# A nanobody against a YbaK domain, one side chain at a time

Let's begin with a valine, a greasy side chain sitting in a loop right beside a charged glutamate. It belongs to our target, a YbaK/aminoacyl-tRNA synthetase-associated domain-containing protein from Bacillota.

Here is the target: MRVNNLRAQYIEFNNSFHTFEAAASEVKGSVNEFVKNICMIGEVGQLIVAIVKGEDRVSILRVSKVLNISHPRLITKKEVLEATGYPAGAVPSFGFEAIFLIDKKVTELEFVYTSGGSFNSLVKIHIRELLKANKGVVKRIRE

And here is the starting nanobody: EVQLVESGGGVVQPGGSLRLSCVASRILSRTNLMAWYRQTPGNQRDWLATINYKGRTKYADSVKGRFTVSRDNAKNTVYLQMNSLRPEDTALYYCRDQVYDYWGQGTLVTVSS

Predicted complex (target, then binder):
Amino acid sequence: MRVNNLRAQYIEFNNSFHTFEAAASEVKGSVNEFVKNICMIGEVGQLIVAIVKGEDRVSILRVSKVLNISHPRLITKKEVLEATGYPAGAVPSFGFEAIFLIDKKVTELEFVYTSGGSFNSLVKIHIRELLKANKGVVKRIRE
Amino acid sequence: EVQLVESGGGVVQPGGSLRLSCVASRILSRTNLMAWYRQTPGNQRDWLATINYKGRTKYADSVKGRFTVSRDNAKNTVYLQMNSLRPEDTALYYCRDQVYDYWGQGTLVTVSS
Repeated sequence: MRVNNLRAQYIEFNNSFHTFEAAASEVKGSVNEFVKNICMIGEVGQLIVAIVKGEDRVSILRVSKVLNISHPRLITKKEVLEATGYPAGAVPSFGFEAIFLIDKKVTELEFVYTSGGSFNSLVKIHIRELLKANKGVVKRIRE
Repeated sequence: EVQLVESGGGVVQPGGSLRLSCVASRILSRTNLMAWYRQTPGNQRDWLATINYKGRTKYADSVKGRFTVSRDNAKNTVYLQMNSLRPEDTALYYCRDQVYDYWGQGTLVTVSS
């Protein structure tokens, strides 16, 4: 995973994480600072990544309204690696070609933790740097 | 800031053809999602077709089989080929960057005898 002159902190651990609670404990942080990256495939095959706080759920209806498209489908585990370059469950919030949508509540944070591209890594990144990195569209996309 | 400029509109007889162009002022991203819409007076803009950067498309039922969207990424241009035109196709035609919500000013198509 590449940081490309962004003000961000790549953090790698000896252990794998599969929950926000486990990851937050390792960085002595709050689960409220974590985002998840929900990958979807749109009606013409476009990769859409919806970024929401770990506590929130993505609204497919709101995603379709923001882009004025038919309801996208969730990406399958089989498709994730080819589409993003990262394994399912370890997709970061930037560093690959996708349409990024960022929920408005995420932008109210100063910084977030997102996946570092593996089950044992995180990136701590300021919201302004994240928006620069992914050129995401900021809208309410959570339920 | 991306500016979109449509062209190719005009007057054509029923059954005729026109090709519309939409030129972007900047190089479009490889994630670019473009669409064509049309609008008659007093109505909302109607979606016609969408095309992604790789050229995959979807069409509204009302134009499927008669309209074809395509793109030339080297020229930052999207096209709408309209065949078998009908009087009800008379409208102002717009292109839109569907991700960032940029619109052109439109080009007028009139289908009449």

Numbering runs sequentially along each chain, with no antibody scheme. The structures and binding changes you'll see are all computed predictions, and none is measured.

Our valine is the target's V44, and the binder's CDR2 gathers around it. CDR1 lies against the target's Q46, E97 and A98, while CDR3 reaches L67, N68, I99, K135 and V137. Each variant makes one change to the parent, meaning the best design so far, and only a change that improves on the parent is carried forward.

## R56L

We start in CDR2 with R56L, and the modelled interaction gets weaker. Arginine rests against the target's V44, and so does leucine, so the contacts don't explain the loss. Arginine's charge may suit a loop that also carries the target's acidic E43.

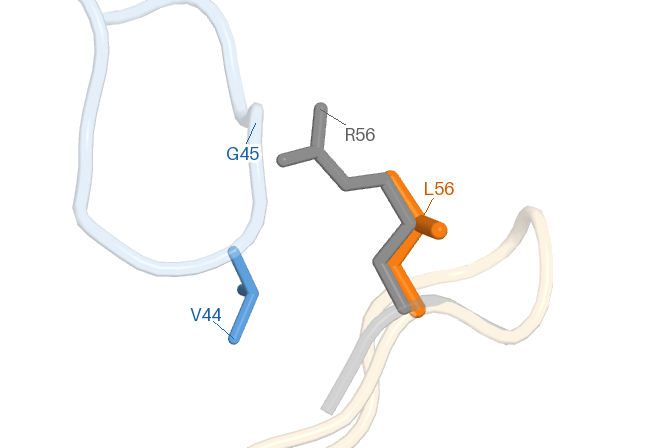
R56L beside target V44 and G45, with the old side chain gray, the new one orange and the target's residues blue. In every panel, a dashed line is a polar contact in that particular model; the discussion ignores those that don't recur across predictions.

## T50S

With T50S, also in CDR2, the modelled interaction becomes much weaker. Threonine sits snugly against the target's V44, whereas serine only grazes it. Serine keeps the hydroxyl but lacks the methyl group, which suggests that the branched shape matters here.

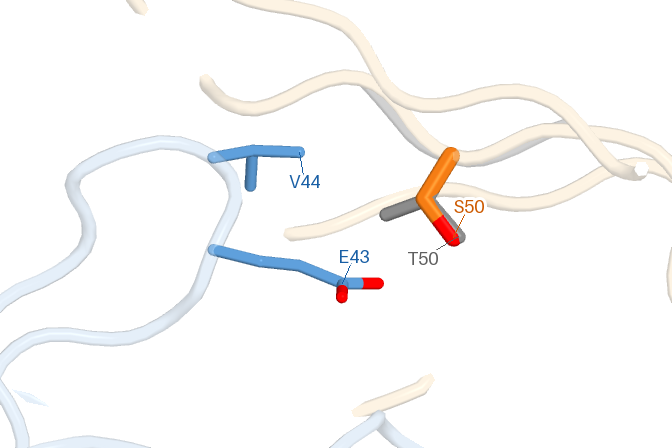
T50S with target E43 and V44.

## T31D

Over in CDR1, T31D leaves the modelled interaction far weaker. Threonine lies against the target's E97 and A98, but the aspartate variant can't be placed reliably, so we have no new contacts to read. Repulsion from the negative E97 is a reasonable guess.

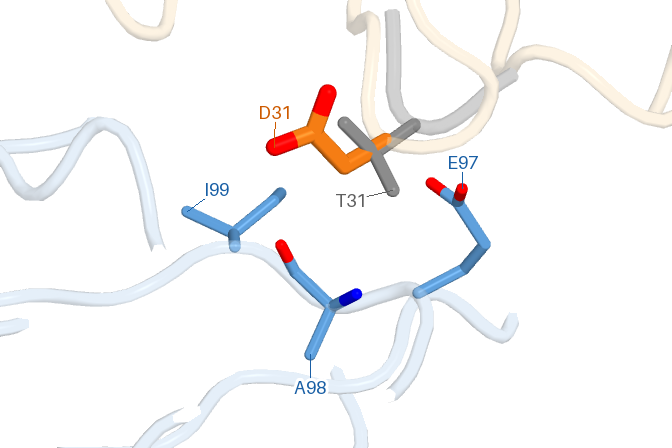
T31D near target E97, A98 and I99.

## R30I

Next door, R30I greatly weakens the modelled interaction. Arginine lies along the target's E97 and forms a salt bridge with it, while isoleucine finds no lasting contact. A short, uncharged side chain can't pair with a carboxylate, and that probably accounts for the loss.

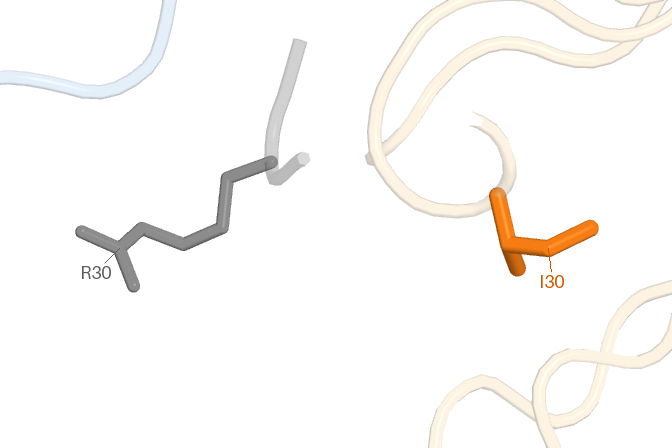
R30I, with the old binder laid onto the new pose and no target residue close enough to draw.

## Q98N

Now take Q98N in CDR3: the modelled interaction gets stronger. Glutamine hydrogen-bonds to the target's backbone at L67 and N68. Asparagine, one methylene shorter, gives up the N68 bond, keeps the L67 bond and settles against that leucine. The shorter amide seems to fit more closely, and this variant becomes the parent.

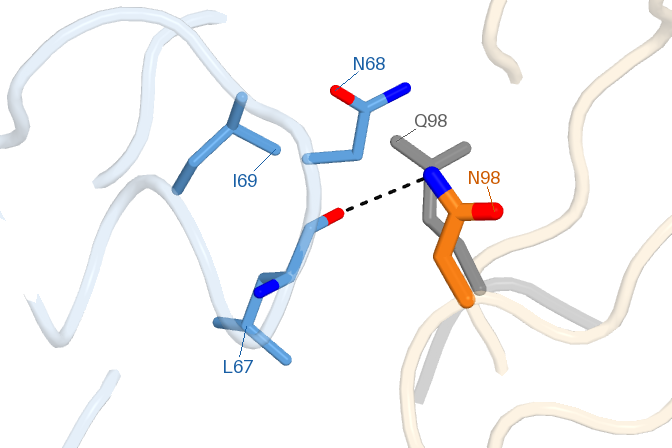
Q98N alongside target L67, N68 and I69.

## T31R

Back in CDR1, T31R makes the modelled interaction much weaker. Threonine touches the target's E97 and A98, and arginine keeps only A98. The binder's neighbouring R30 also loses its salt bridge with E97. In this parent, then, the larger residue appears to do its damage by disturbing a neighbour.

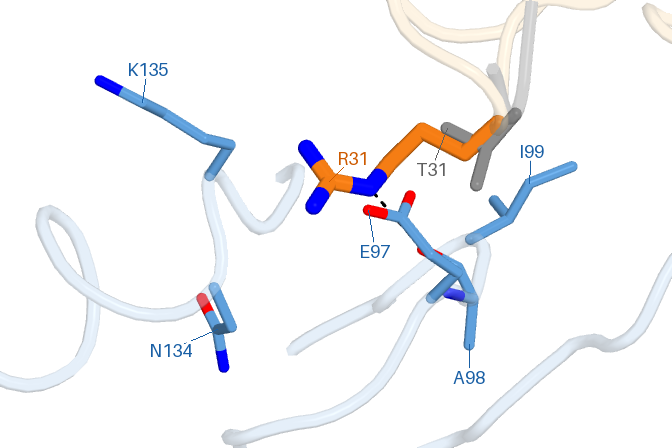
T31R among target E97, A98, I99, N134 and K135.

## Y100F

Y100F removes a hydroxyl from CDR3, and the modelled interaction weakens. The ring still leans on the target's V137, but the hydrogen bond to the K135 backbone is gone. Elsewhere, a salt bridge between the binder's K58 and the target's E43 disappears too, so the missing hydrogen bond may be only part of the cost.

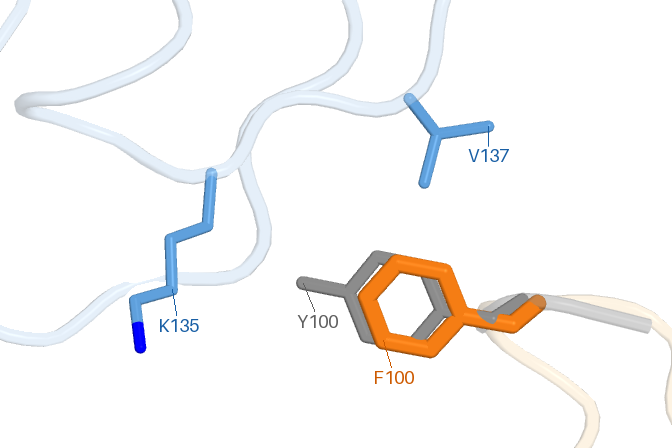
Y100F with target K135 and V137.

## V99M

One position earlier, V99M gives a far weaker modelled interaction. Valine makes a hydrophobic contact with the target's I99. With methionine, the prediction settles on no trustworthy arrangement. Perhaps this spot needs a compact side chain, though we have no new contacts to confirm it.

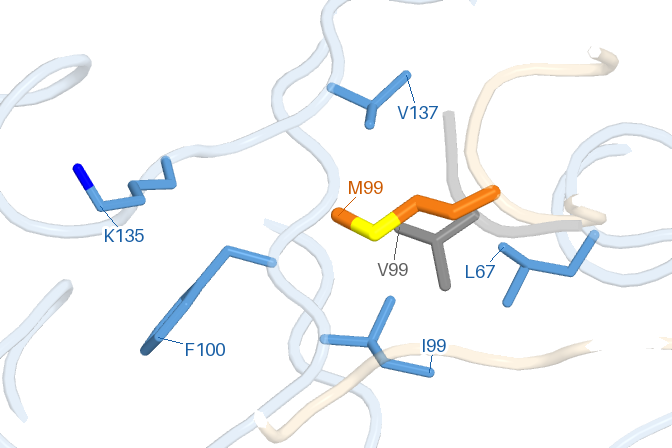
V99M near target L67, I99, F100, K135 and V137.

## L33M

When we make L33M in CDR1, the modelled interaction weakens sharply. In this parent, leucine just brushes the target's V44, Q46, L67 and I69, while methionine presses against Q46, L67 and I69. Notice that closer contact comes with a worse result, and the contacts don't tell us why.

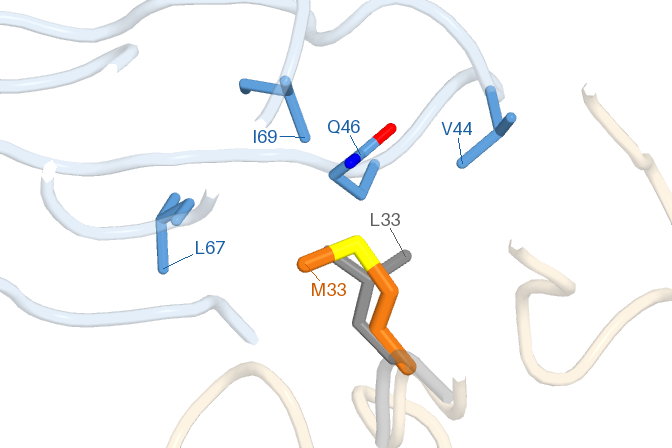
L33M among target V44, Q46, L67 and I69.

## T50V

T50V, in CDR2, leaves the modelled interaction about the same. Threonine only skims the target's V44 in this parent, and valine does likewise. Recall that serine, on the earlier parent, keeps the hydroxyl and loses heavily. Valine keeps the branch and holds level, so shape looks more important than the hydroxyl. We stay with threonine.

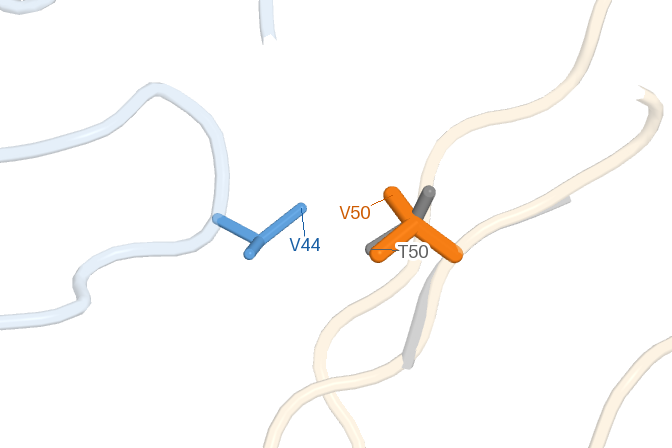
T50V beside target V44.

## N52G

N52G strips a side chain from CDR2, and the modelled interaction grows stronger. Asparagine rests on the target's V44 and hydrogen-bonds to its backbone, whereas glycine hardly reaches it. Losing those contacts doesn't explain a gain, but glycine may relieve crowding or let the loop bend differently. The parent now carries Q98N and N52G.

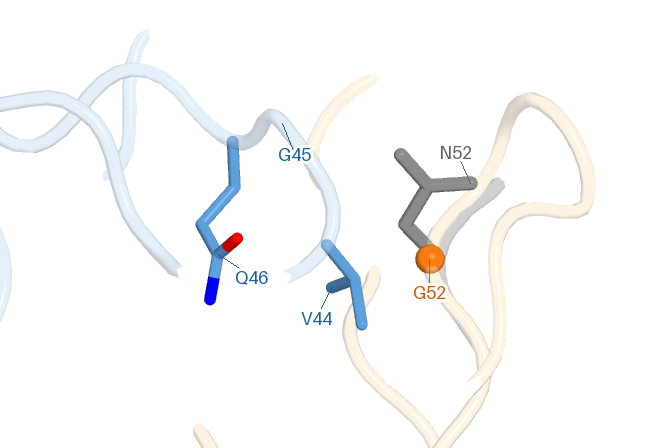
N52G with target V44, G45 and Q46.

## T31G

T31G strips a side chain from CDR1, and the modelled interaction gets much weaker. Threonine's contacts with the target's E97 and A98 give way to a faint touch on E97 and I99, and the binder's R30 again loses its salt bridge. Glycine may leave this loop too loose to hold R30 in place.

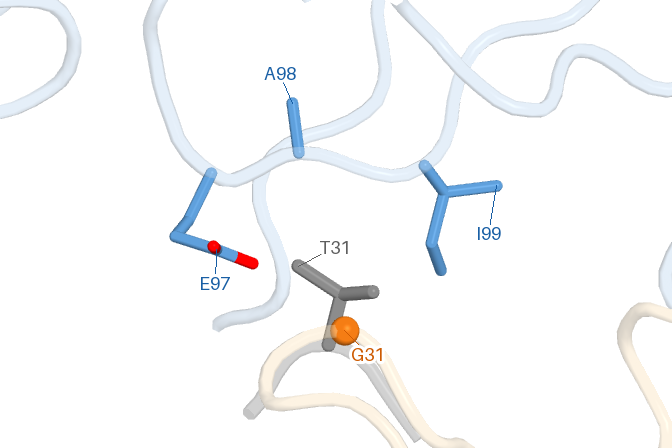
T31G near target E97, A98 and I99.

## T57Y

With T57Y in CDR2, we get a weaker modelled interaction. Both threonine and tyrosine make only glancing contact with the target's V44. The large ring gains no new partner, and the contacts leave the loss unexplained.

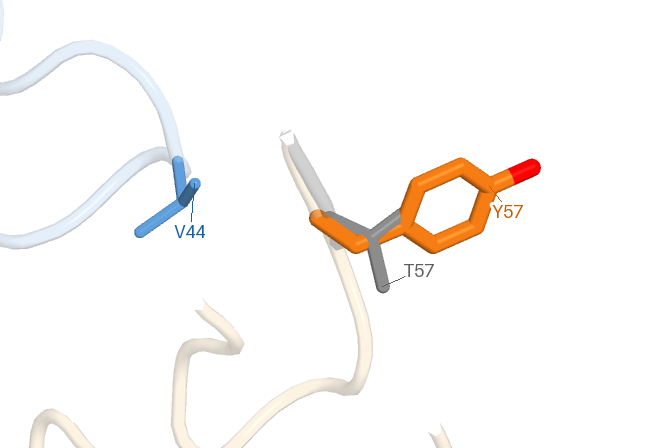
T57Y beside target V44.

## Y100E

Returning to CDR3, Y100E weakens the modelled interaction. Tyrosine lies against the target's K135 and V137 and hydrogen-bonds to the K135 backbone. You might expect glutamate to pair with that lysine, but no salt bridge appears, and it merely grazes V137. Together with the phenylalanine result, this suggests that the position favors a ring tipped with a hydroxyl.

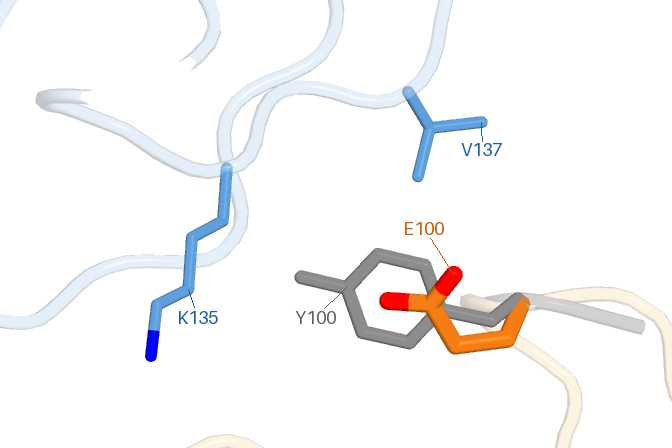
Y100E with target K135 and V137.

## T31R with N52G present

We try T31R on the current parent, and the modelled interaction gets stronger. Where threonine touches the target's E97 and A98, arginine reaches over to hydrogen-bond with the N134 backbone and lie along K135. This time the binder's R30 keeps its salt bridge.

The same change causes a large loss on the earlier parent, and the two parents differ only by N52G. So a glycine in CDR2 alters what CDR1 can accept, perhaps by letting the binder sit a little differently. T31R joins the parent.

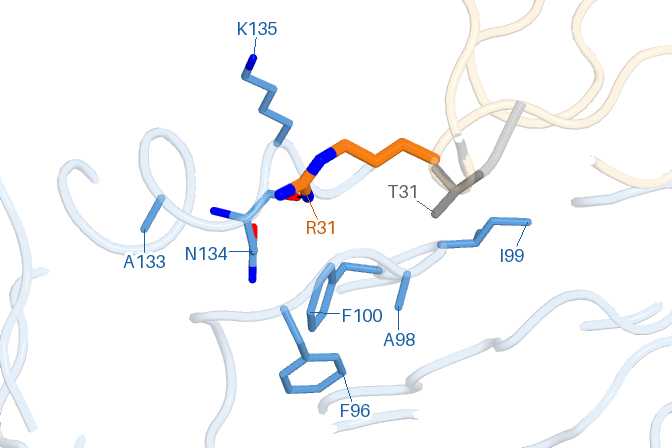
T31R among target F96, A98, I99, F100, A133, N134 and K135.

## R31M

At that same position, R31M makes the modelled interaction far weaker. Arginine's hold on the target's N134 and K135 is lost, and methionine finds no stable partner. Other contacts shift as well: the binder's N32 now meets target I99, and binder L33 meets target L67 as binder V99 leaves it. Length alone seems insufficient, since methionine is long too but lacks arginine's charge and hydrogen-bond donors.

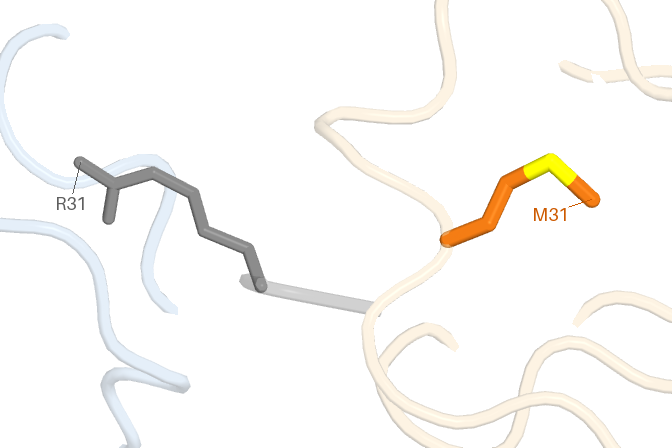
R31M, with the old binder laid onto the new pose and no target residue near enough to show.

## T57S

After T57S in CDR2, the modelled interaction is essentially unchanged. Serine, like threonine, scarcely meets the target's V44. The binder's R56 gains a hydrogen bond to the backbone of target E43, with no clear overall benefit. Position 57 appears to tolerate a small residue better than a bulky tyrosine, and the parent keeps its threonine.

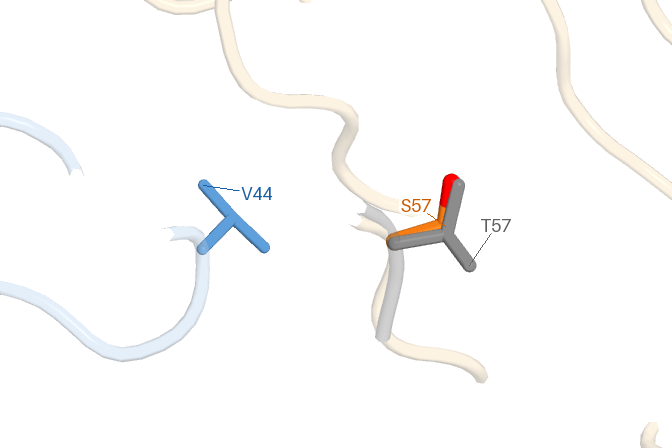
T57S beside target V44.

## Q98N, N52G and T31R together

The best design carries Q98N, N52G and T31R. Its modelled interaction is far stronger than the starting nanobody's, and its interface is predicted with confidence.

Here is its sequence: EVQLVESGGGVVQPGGSLRLSCVASRILSRRNLMAWYRQTPGNQRDWLATIGYKGRTKYADSVKGRFTVSRDNAKNTVYLQMNSLRPEDTALYYCRDNVYDYWGQGTLVTVSS

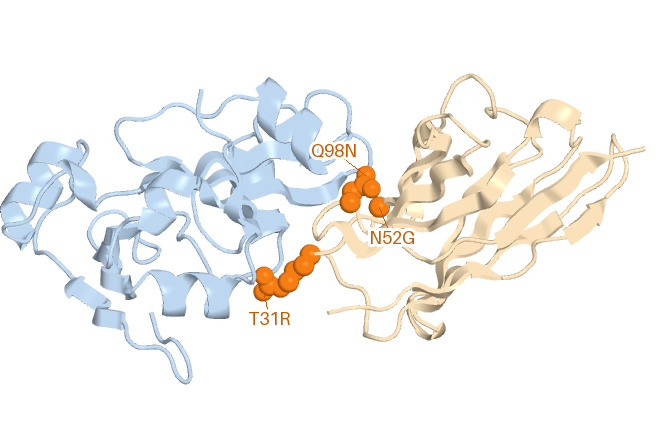
The whole final complex, with the target pale blue, the binder pale orange and the changes T31R, N52G and Q98N as orange spheres.

So what does this target want from a binder? In CDR1, the predictions favor arginine at 30, paired with the target's E97, and every variant seen to lose that salt bridge fares much worse. They favor another arginine at 31, reaching the target's N134 and K135, provided position 52 is glycine. With asparagine at 52, threonine does better at 31.

In CDR3, they favor a short amide at 98 for the target's L67 backbone, a compact valine at 99 against L67 and I99, and tyrosine at 100 for V137 and the K135 backbone. Around the target's V44, they favor a small branched residue at binder position 50, glycine at 52, arginine over leucine at 56 and something small at 57. The binder's framework Y37 hydrogen-bonds to target N68, and its K58 rests on target E43, though no variant tests either.

The predictions steer us away from aspartate, glycine or methionine at 31, from methionine at 33 or 99, and from trimming the branch at 50 or the hydroxyl at 100. They also caution against judging a change by its added contacts, or by how it fares on a single parent.